# What makes a better nanobody against a Paracoccus solute-binding protein?

The chemical problem at this site is a mixed surface. The target, a transferrin-binding protein-like solute binding protein from Paracoccus sp., presents strands bearing isoleucine, alanine and methionine beside a helix and loop rich in asparagine, threonine, serine and aspartate. A binder has to cover nonpolar groups while compensating any polar groups it strips of water.

Target sequence: MACLFVAACGGGGGSSVTPVDPVAPSFNALMAESRAFYGTYAGDGKLSDNLTPQMPVAGNFNYQGTALLWTGDKINNTSLDTPDMDTVVAAGRLSATADIAGNSITGQITDFKSATGQPMVSGSVGVGGTISDNSYIGTPTGQLNIGINRYNVTGGSVIGHFVGDYARGTAGIVAGNLNEGAETFMMTYTGER

Starting nanobody (VHH): QVQLQESGGGSVQAGGSLRLSCVASGSISSIFRMDWYRQAPGKQRELVAGIIGEGVTIYGDFVKGRFTISRDNAKNTVYLQMDSLKPEDTAVYYCAAGTQLRGRDDMDYWGHGTQVTVSS

Numbering runs sequentially along each chain and follows no antibody scheme. All structures and binding changes here are computed predictions, and none was measured.

At the start, binder Phe32 in CDR1 rests on target Ile159 and Ile173, CDR2 reaches target Ala175 and Ile75, and CDR3 runs along the target loop around Leu80. Each variant is compared with the parent, meaning the best design so far.

## 1. p.Val56Ile and p.Met107Pro

In this variant, predicted recognition of the target is far poorer. Binder Val56 in CDR2 sits against target Ala175, Gly176 and Thr184, while Met107 in CDR3 has no steady partner. The variant has no reliable pose, so its contacts cannot be read. Isoleucine may crowd the strands, or proline may distort CDR3. Neither swap is kept.

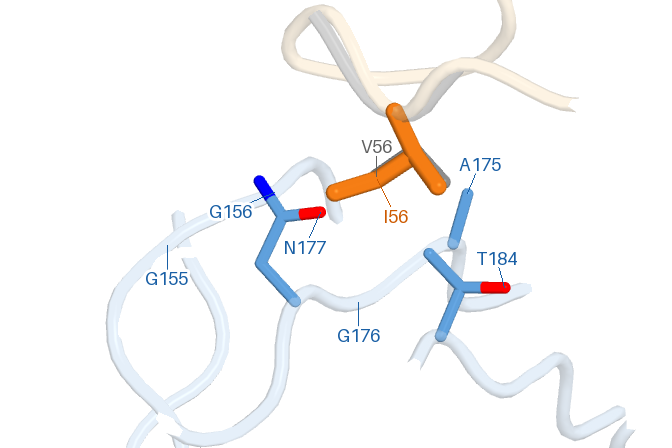
The p.Val56Ile swap laid onto the parent's pose, with the old side chain gray, the new one orange, and target residues including Ala175, Gly176 and Thr184 blue. Here and below, any dashes link polar atoms that lie close in one sampled model; the text goes by what most predictions agree on, which may be fewer bonds.

## 2. p.Gln100Val and p.Leu101Phe

Following these CDR3 swaps, the binder is predicted to bind more strongly. Val100 gives up glutamine's packing and hydrogen bond with target His161, but keeps the backbone bond to Leu80 and the contacts with Ile159 and Ile173. Binder Phe101 retains leucine's contacts with target Ser48, Leu80 and Asp81, reaches His161, and adds a backbone hydrogen bond to Ser79.

Valine plausibly suits the two isoleucines while the aromatic ring covers more surface, though the credit cannot be divided. This becomes the parent.

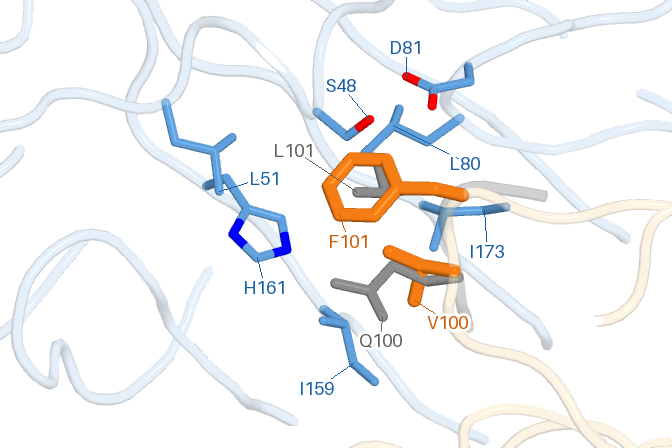
The p.Gln100Val and p.Leu101Phe swaps beside target Leu80, Ile159, His161 and Ile173.

## 3. p.Glu54Arg and p.Phe101Leu

The modelled interaction between the target and this variant suffers. In CDR2, Arg54 keeps the backbone bond to target Ser157 and trades contact with Gly156 for a hydrogen bond to Thr139. Binder Leu101 no longer reaches target His161, and neighbouring Val100 loses its backbone bond to target Leu80. Removing the ring may loosen CDR3, although arginine could contribute. The parent stays.

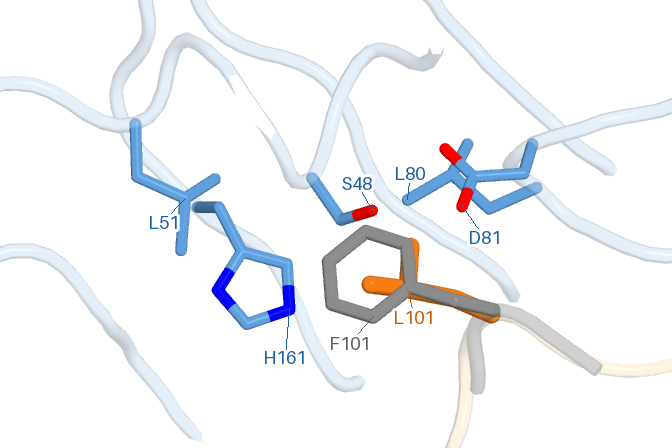
The p.Phe101Leu swap beside target Ser48, Leu80, Asp81 and His161.

## 4. p.Glu54Asp

The computed verdict on p.Glu54Asp is that it is inconsequential. Like glutamate, binder Asp54 touches target Gly156 and bonds to Ser157 through its backbone, which probably explains why a shorter side chain is tolerated. Binder Arg104 stops packing against target Asn77 at no evident cost. The swap is not kept.

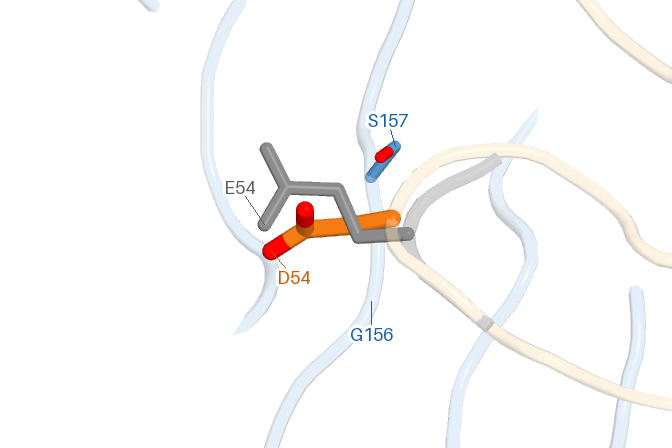
The p.Glu54Asp swap beside target Gly156 and Ser157.

## 5. p.Glu54Trp, p.Val56Arg, p.Phe101Leu and p.Gly103Ala

This variant is predicted to bind far worse, and no convincing complex emerges. CDR2 gains two bulky residues, one putting a charge where binder Val56 meets target Ala175, Gly176 and Thr184. CDR3 loses its ring against target His161 and a flexible glycine near Ser79. Crowding at the strands is a reasonable guess, but no swap is isolated. All four are dropped.

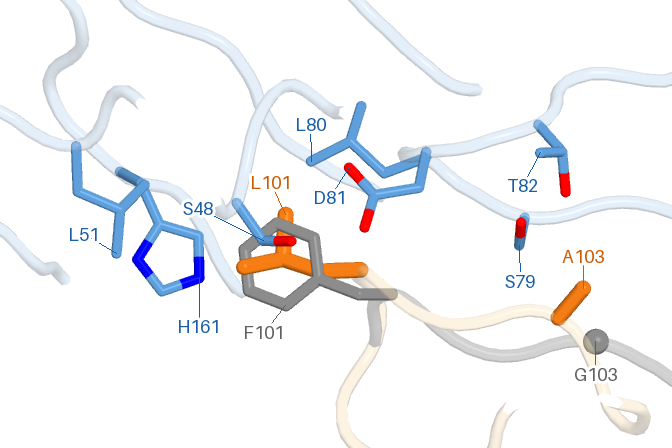
The p.Phe101Leu and p.Gly103Ala swaps beside target Ser79, Leu80, Asp81 and His161.

## 6. p.Gly103Gln

Predicted binding of the p.Gly103Gln variant parallels the parent's. Binder Gly103 in CDR3 only grazes target Ser79, whereas glutamine lies against Thr78 and hydrogen-bonds to Thr82. New contacts need not bring a net gain: the cost of desolvating and ordering a flexible amide may cancel them. Glycine stays.

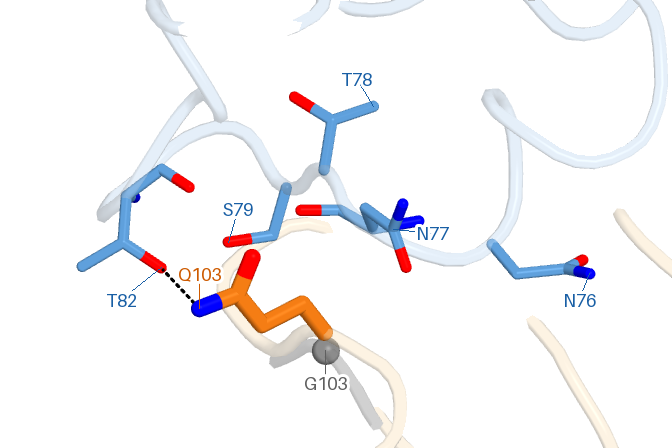
The p.Gly103Gln swap beside target Thr78, Ser79 and Thr82.

## 7. p.Val56Ser and p.Gly103Ser

In this variant, predicted recognition is intact. Binder Ser56 loses valine's contacts with target Ala175 and Gly176, keeps Thr184, and hydrogen-bonds to Asn177. Binder Ser103 settles against target Asn77 and Thr78. Elsewhere, binder Phe32 gains target Met186, and binder Arg104 loses its packing against Asn77. These exchanges may roughly balance, and the parent is unchanged.

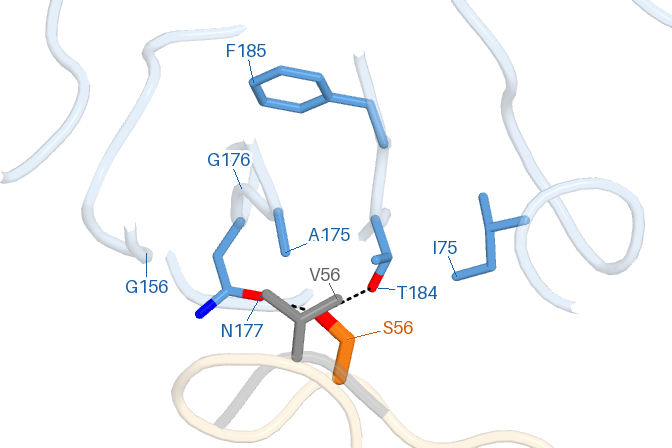
The p.Val56Ser swap beside target Ala175, Asn177 and Thr184.

## 8. p.Phe32Ile, p.Gly53Pro, p.Val56Thr and p.Ile58Val

Following these swaps, the binder is expected to bind far more weakly, and it cannot be placed with confidence. Three nonpolar contacts change together: binder Phe32 on target Ile159 and Ile173, binder Val56 on the Ala175 patch, and binder Ile58 on target Ile75 and Asn76. Proline also restricts the CDR2 backbone near target Ser157. Either poorer packing or an altered loop could be responsible. Nothing carries forward.

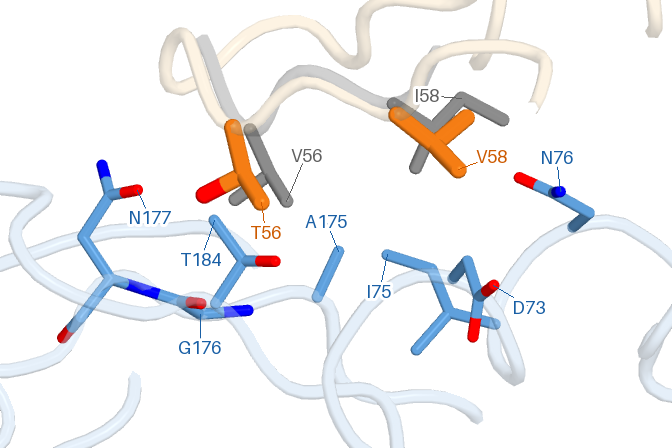
The p.Val56Thr and p.Ile58Val swaps laid onto the parent's pose near target Ile75, Asn76, Ala175 and Thr184.

## 9. p.Phe101Ser and p.Arg102Glu

The predicted interaction with the target suffers. Binder Ser101 keeps the backbone bond to target Ser79 and hydrogen-bonds to Asp81, but the ring's packing against Ser48, Leu80, Asp81 and His161 is gone. Binder Glu102 merely brushes Ser79, replacing an arginine close to target Lys46. Since relieving like charges should help, the missing ring is the likelier cause. The parent stays.

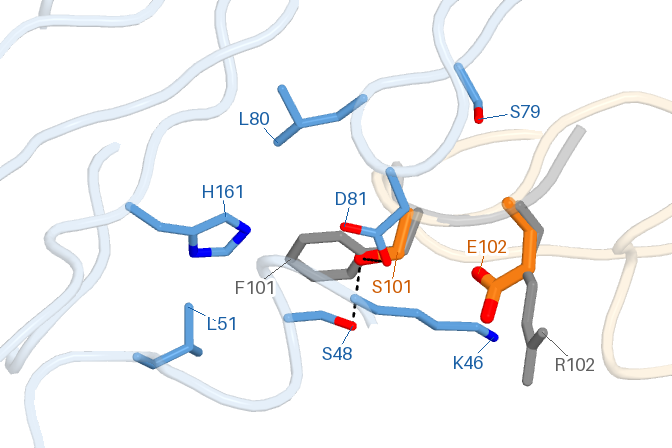
The p.Phe101Ser and p.Arg102Glu swaps beside target Lys46, Leu80, Asp81 and His161.

## 10. p.Arg102Ser

The computed verdict on p.Arg102Ser is that it is beneficial. Binder Arg102 holds a positive charge near target Lys46, while serine is neutral and only skims target Thr78 and Ser79. With no substantial new contact, the gain most likely comes from removing repulsion. Ser102 joins Val100 and Phe101 in the parent.

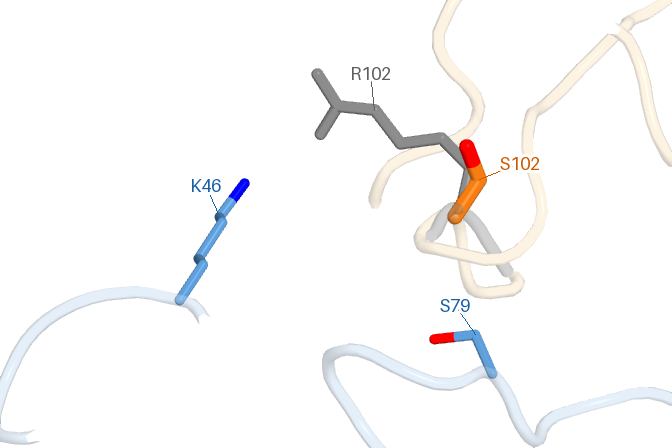
The p.Arg102Ser swap beside target Lys46 and Ser79.

## 11. p.Phe32Tyr, p.Gly53Arg, p.Ser102Trp and p.Arg104Lys

This variant is predicted to bind far worse, with no trustworthy pose. Binder position 32 gains a hydroxyl where the parent faces target Ile159 and Ile173. Large side chains replace small ones near target Ser157 and Ser79, and lysine replaces the arginine that bonds to target Asn77. Crowding or an unsatisfied polar group could explain the result. All four swaps are dropped.

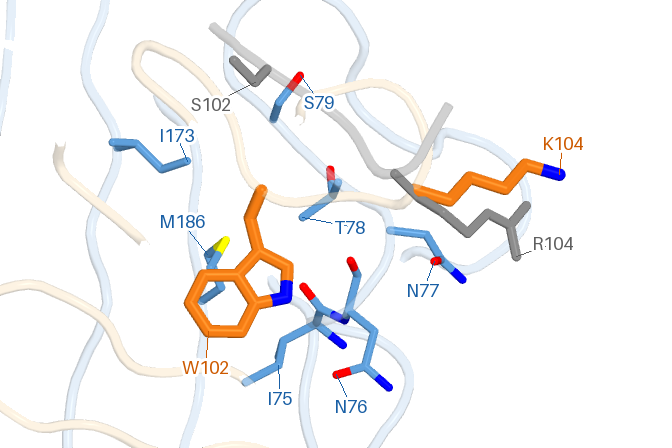
The p.Ser102Trp and p.Arg104Lys swaps laid onto the parent's pose near target Asn77, Thr78 and Ser79.

## 12. p.Met34Val, p.Thr57Ile, p.Ile58Asn and p.Asp105Tyr

This variant outperforms the parent in predicted binding. In CDR2, Ile58 simply rests on target Ile75 and Asn76. Asn58 keeps the Ile75 contact and hydrogen-bonds to target Asn76 and the Gly72 backbone. In CDR3, Tyr105 lies against target Asn77, where aspartate has no steady partner. Binder Ile57 makes only glancing contact, and position 34 stays off the interface.

Binder Arg33 and Asp35 also gain hydrogen bonds to the target's Thr78 backbone and Asn76, respectively. Binder Ile52 reaches target Ile75, while Arg104 loses its hydrogen bond to target Asn77. A better polar match to the helix is the natural reading, though no single swap can claim it. All four enter the parent.

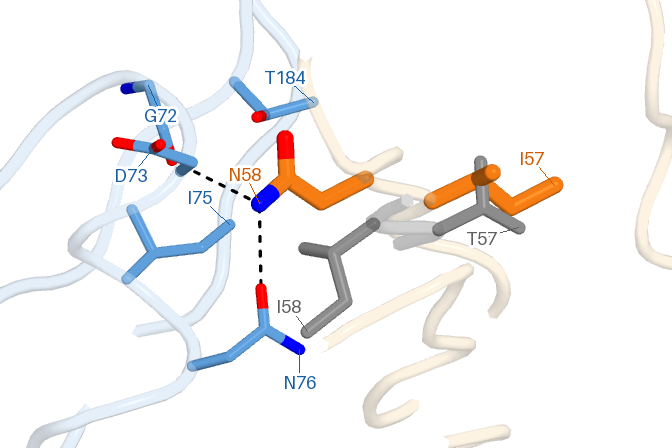
The p.Ile58Asn and p.Thr57Ile swaps beside target Gly72, Ile75, Asn76 and Thr184.

## 13. p.Arg33Lys and p.Arg104Glu

In this variant, predicted recognition is poorer. Lys33 in CDR1 preserves the bond to the target's Thr78 backbone. Glu104 in CDR3 keeps a backbone bond with target Asn76 but loses arginine's packing against Asn77. Binder Tyr105 also leaves Asn77, and binder Asp106 loses its bond to target Thr82. The losses cluster in CDR3, which suggests Glu104 without clearing Lys33. Both arginines stay.

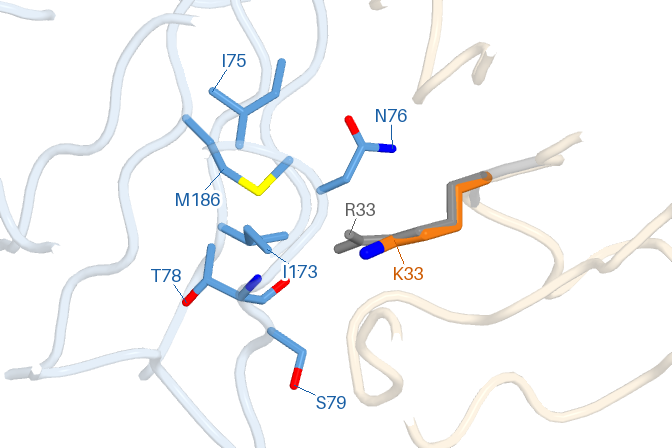
The p.Arg33Lys swap beside target Asn76, Thr78 and Ser79.

## 14. p.Gly53Tyr, p.Asn58Gly, p.Phe101Ser and p.Arg104Trp

Following these swaps, predicted binding is far weaker, and the binder finds no dependable placement. It gives up the amide that bonds to target Gly72 and Asn76, along with the ring covering target Ser48, Leu51, Leu80, Asp81 and His161. It also gains bulk near target Ser157 and Asn77. Losing two apparent anchors might be enough, but the effects cannot be separated. The parent stays.

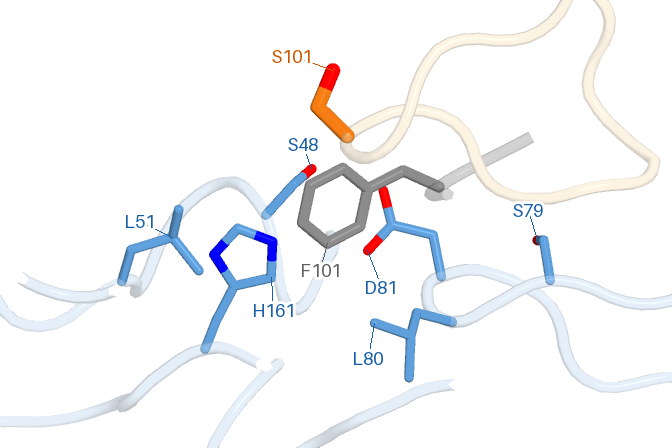
The p.Phe101Ser swap laid onto the parent's pose near target Leu51, Leu80 and His161.

## 15. p.Val56Leu

The modelled interaction between the target and the p.Val56Leu variant suffers. Leucine touches the same target residues as valine: Ala175, Gly176 and Thr184. Some contacts appear elsewhere, including binder Phe32 on target Ala175, but binder Ile52 leaves that alanine, and binder Asp35 and Asn58 lose their respective bonds to target Asn76 and Gly72. The longer side chain seems to nudge the binder out of register with the helix. Valine stays.

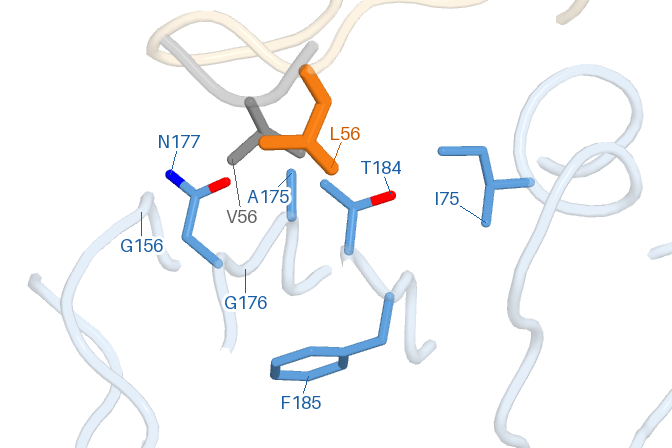
The p.Val56Leu swap beside target Ala175, Gly176 and Thr184.

## 16. p.Ile52Val, p.Gly55Ala, p.Tyr59Phe and p.Arg104Phe

The computed verdict here is strongly detrimental, and the pose shifts. In CDR2, Val52 keeps target Ala175 and Met186 but loses Ile75, while Ala55 gains target Ala175. Binder Phe59 and Phe104 both lean on target Asn76, with position 104 losing its backbone bond there and its Asn77 contact. Binder Arg33 and Asp35 lose their hydrogen bonds, and Val56 leaves target Ala175. Nonpolar contact appears to be a poor substitute for the polar network. None of this is kept.

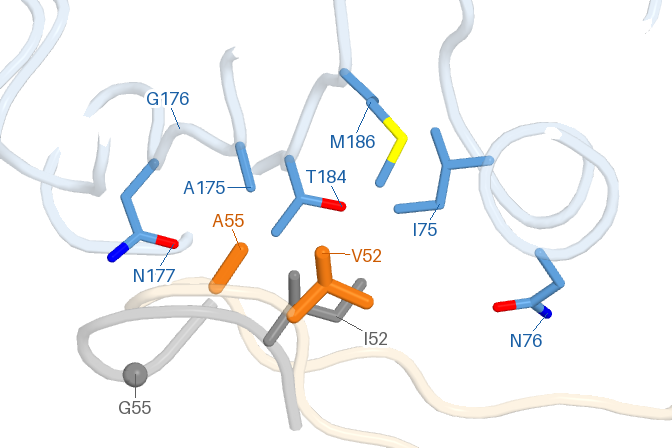
The p.Ile52Val and p.Gly55Ala swaps beside target Ile75, Ala175 and Met186.

## 17. p.Arg33Ser and p.Tyr59Phe

This variant is expected to bind far worse. Binder Ser33 lacks arginine's bond to the target's Thr78 backbone, and Phe59 loses tyrosine's faint contact with target Asp73. Binder Asp35 and framework Leu47 both let go of target Asn76, and binder Ile52 leaves target Ile75. Serine is probably too short to support this network, although the missing tyrosine hydroxyl may matter too. The parent stays.

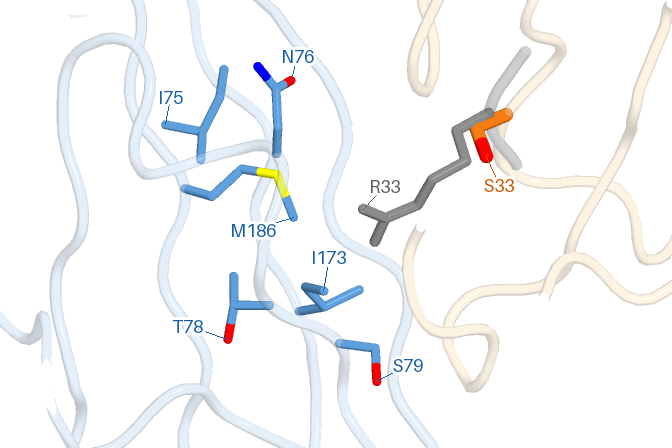
The p.Arg33Ser swap beside target Ile75, Asn76 and Thr78.

## 18. p.Phe32Leu, p.Tyr59Asn, p.Ser102Thr and p.Tyr105Thr

In predicted binding, this variant underperforms the parent by a wide margin. Binder Leu32 keeps target Ile159 and Ile173 and adds Met186, while Thr102 still just grazes target Ser79. Binder Asn59 has no steady contact, and Thr105 scarcely reaches target Asn77. Binder Arg104 gains a bond to target Asn76, but Asp35 and Leu47 lose that partner, and Asn58 loses its bond to target Gly72. A disturbed fit at the helix is again plausible. These swaps are dropped.

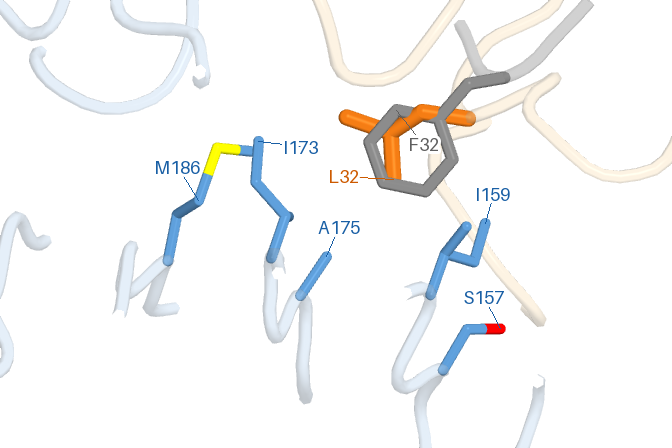
The p.Phe32Leu swap beside target Ile159, Ile173 and Met186.

## What this target wants from a binder

The best design is variant 12, predicted to bind far better than the start and with a confidently modelled interface. It carries p.Met34Val, p.Thr57Ile, p.Ile58Asn, p.Gln100Val, p.Leu101Phe, p.Arg102Ser and p.Asp105Tyr.

Final sequence: QVQLQESGGGSVQAGGSLRLSCVASGSISSIFRVDWYRQAPGKQRELVAGIIGEGVINYGDFVKGRFTISRDNAKNTVYLQMDSLKPEDTAVYYCAAGTVFSGRYDMDYWGHGTQVTVSS

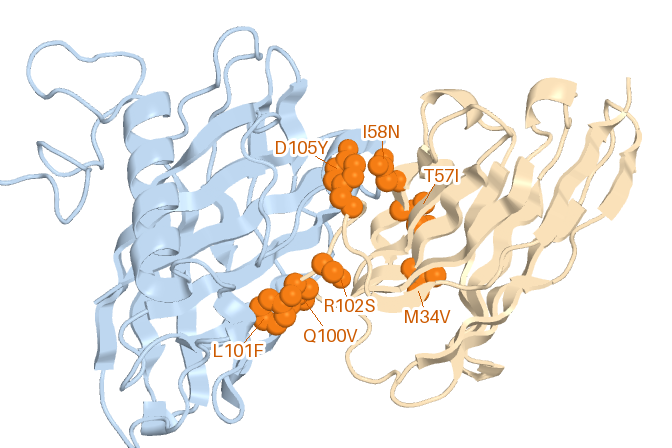
The whole final complex, with the target pale blue, the binder pale orange, and side chains that differ from the start as orange spheres.

The predictions favor nonpolar cover for the strands: binder Phe32 and Val100 on target Ile159 and Ile173, and binder Ile52 and Val56 around target Ala175. Position 56 does best when small, with serine tolerated in one paired swap. An aromatic ring is favored at binder position 101, spanning target Leu80 and His161.

Along the helix and loop, they favor hydrogen-bond partners: binder Asn58 and Asp35 at target Asn76, and a long donor such as Arg33 at the target's Thr78 backbone. Binder Arg104 and Tyr105 add packing against target Asn77. Most of these preferences are inferred from contacts and combined swaps.

The predictions argue against arginine at binder position 102 near target Lys46, extra bulk at 56, and changes that trade the helix's polar network for contacts elsewhere. Replacing binder Gly53 or Tyr59 also deserves caution, since every such variant is predicted to bind far worse, though always with other swaps present.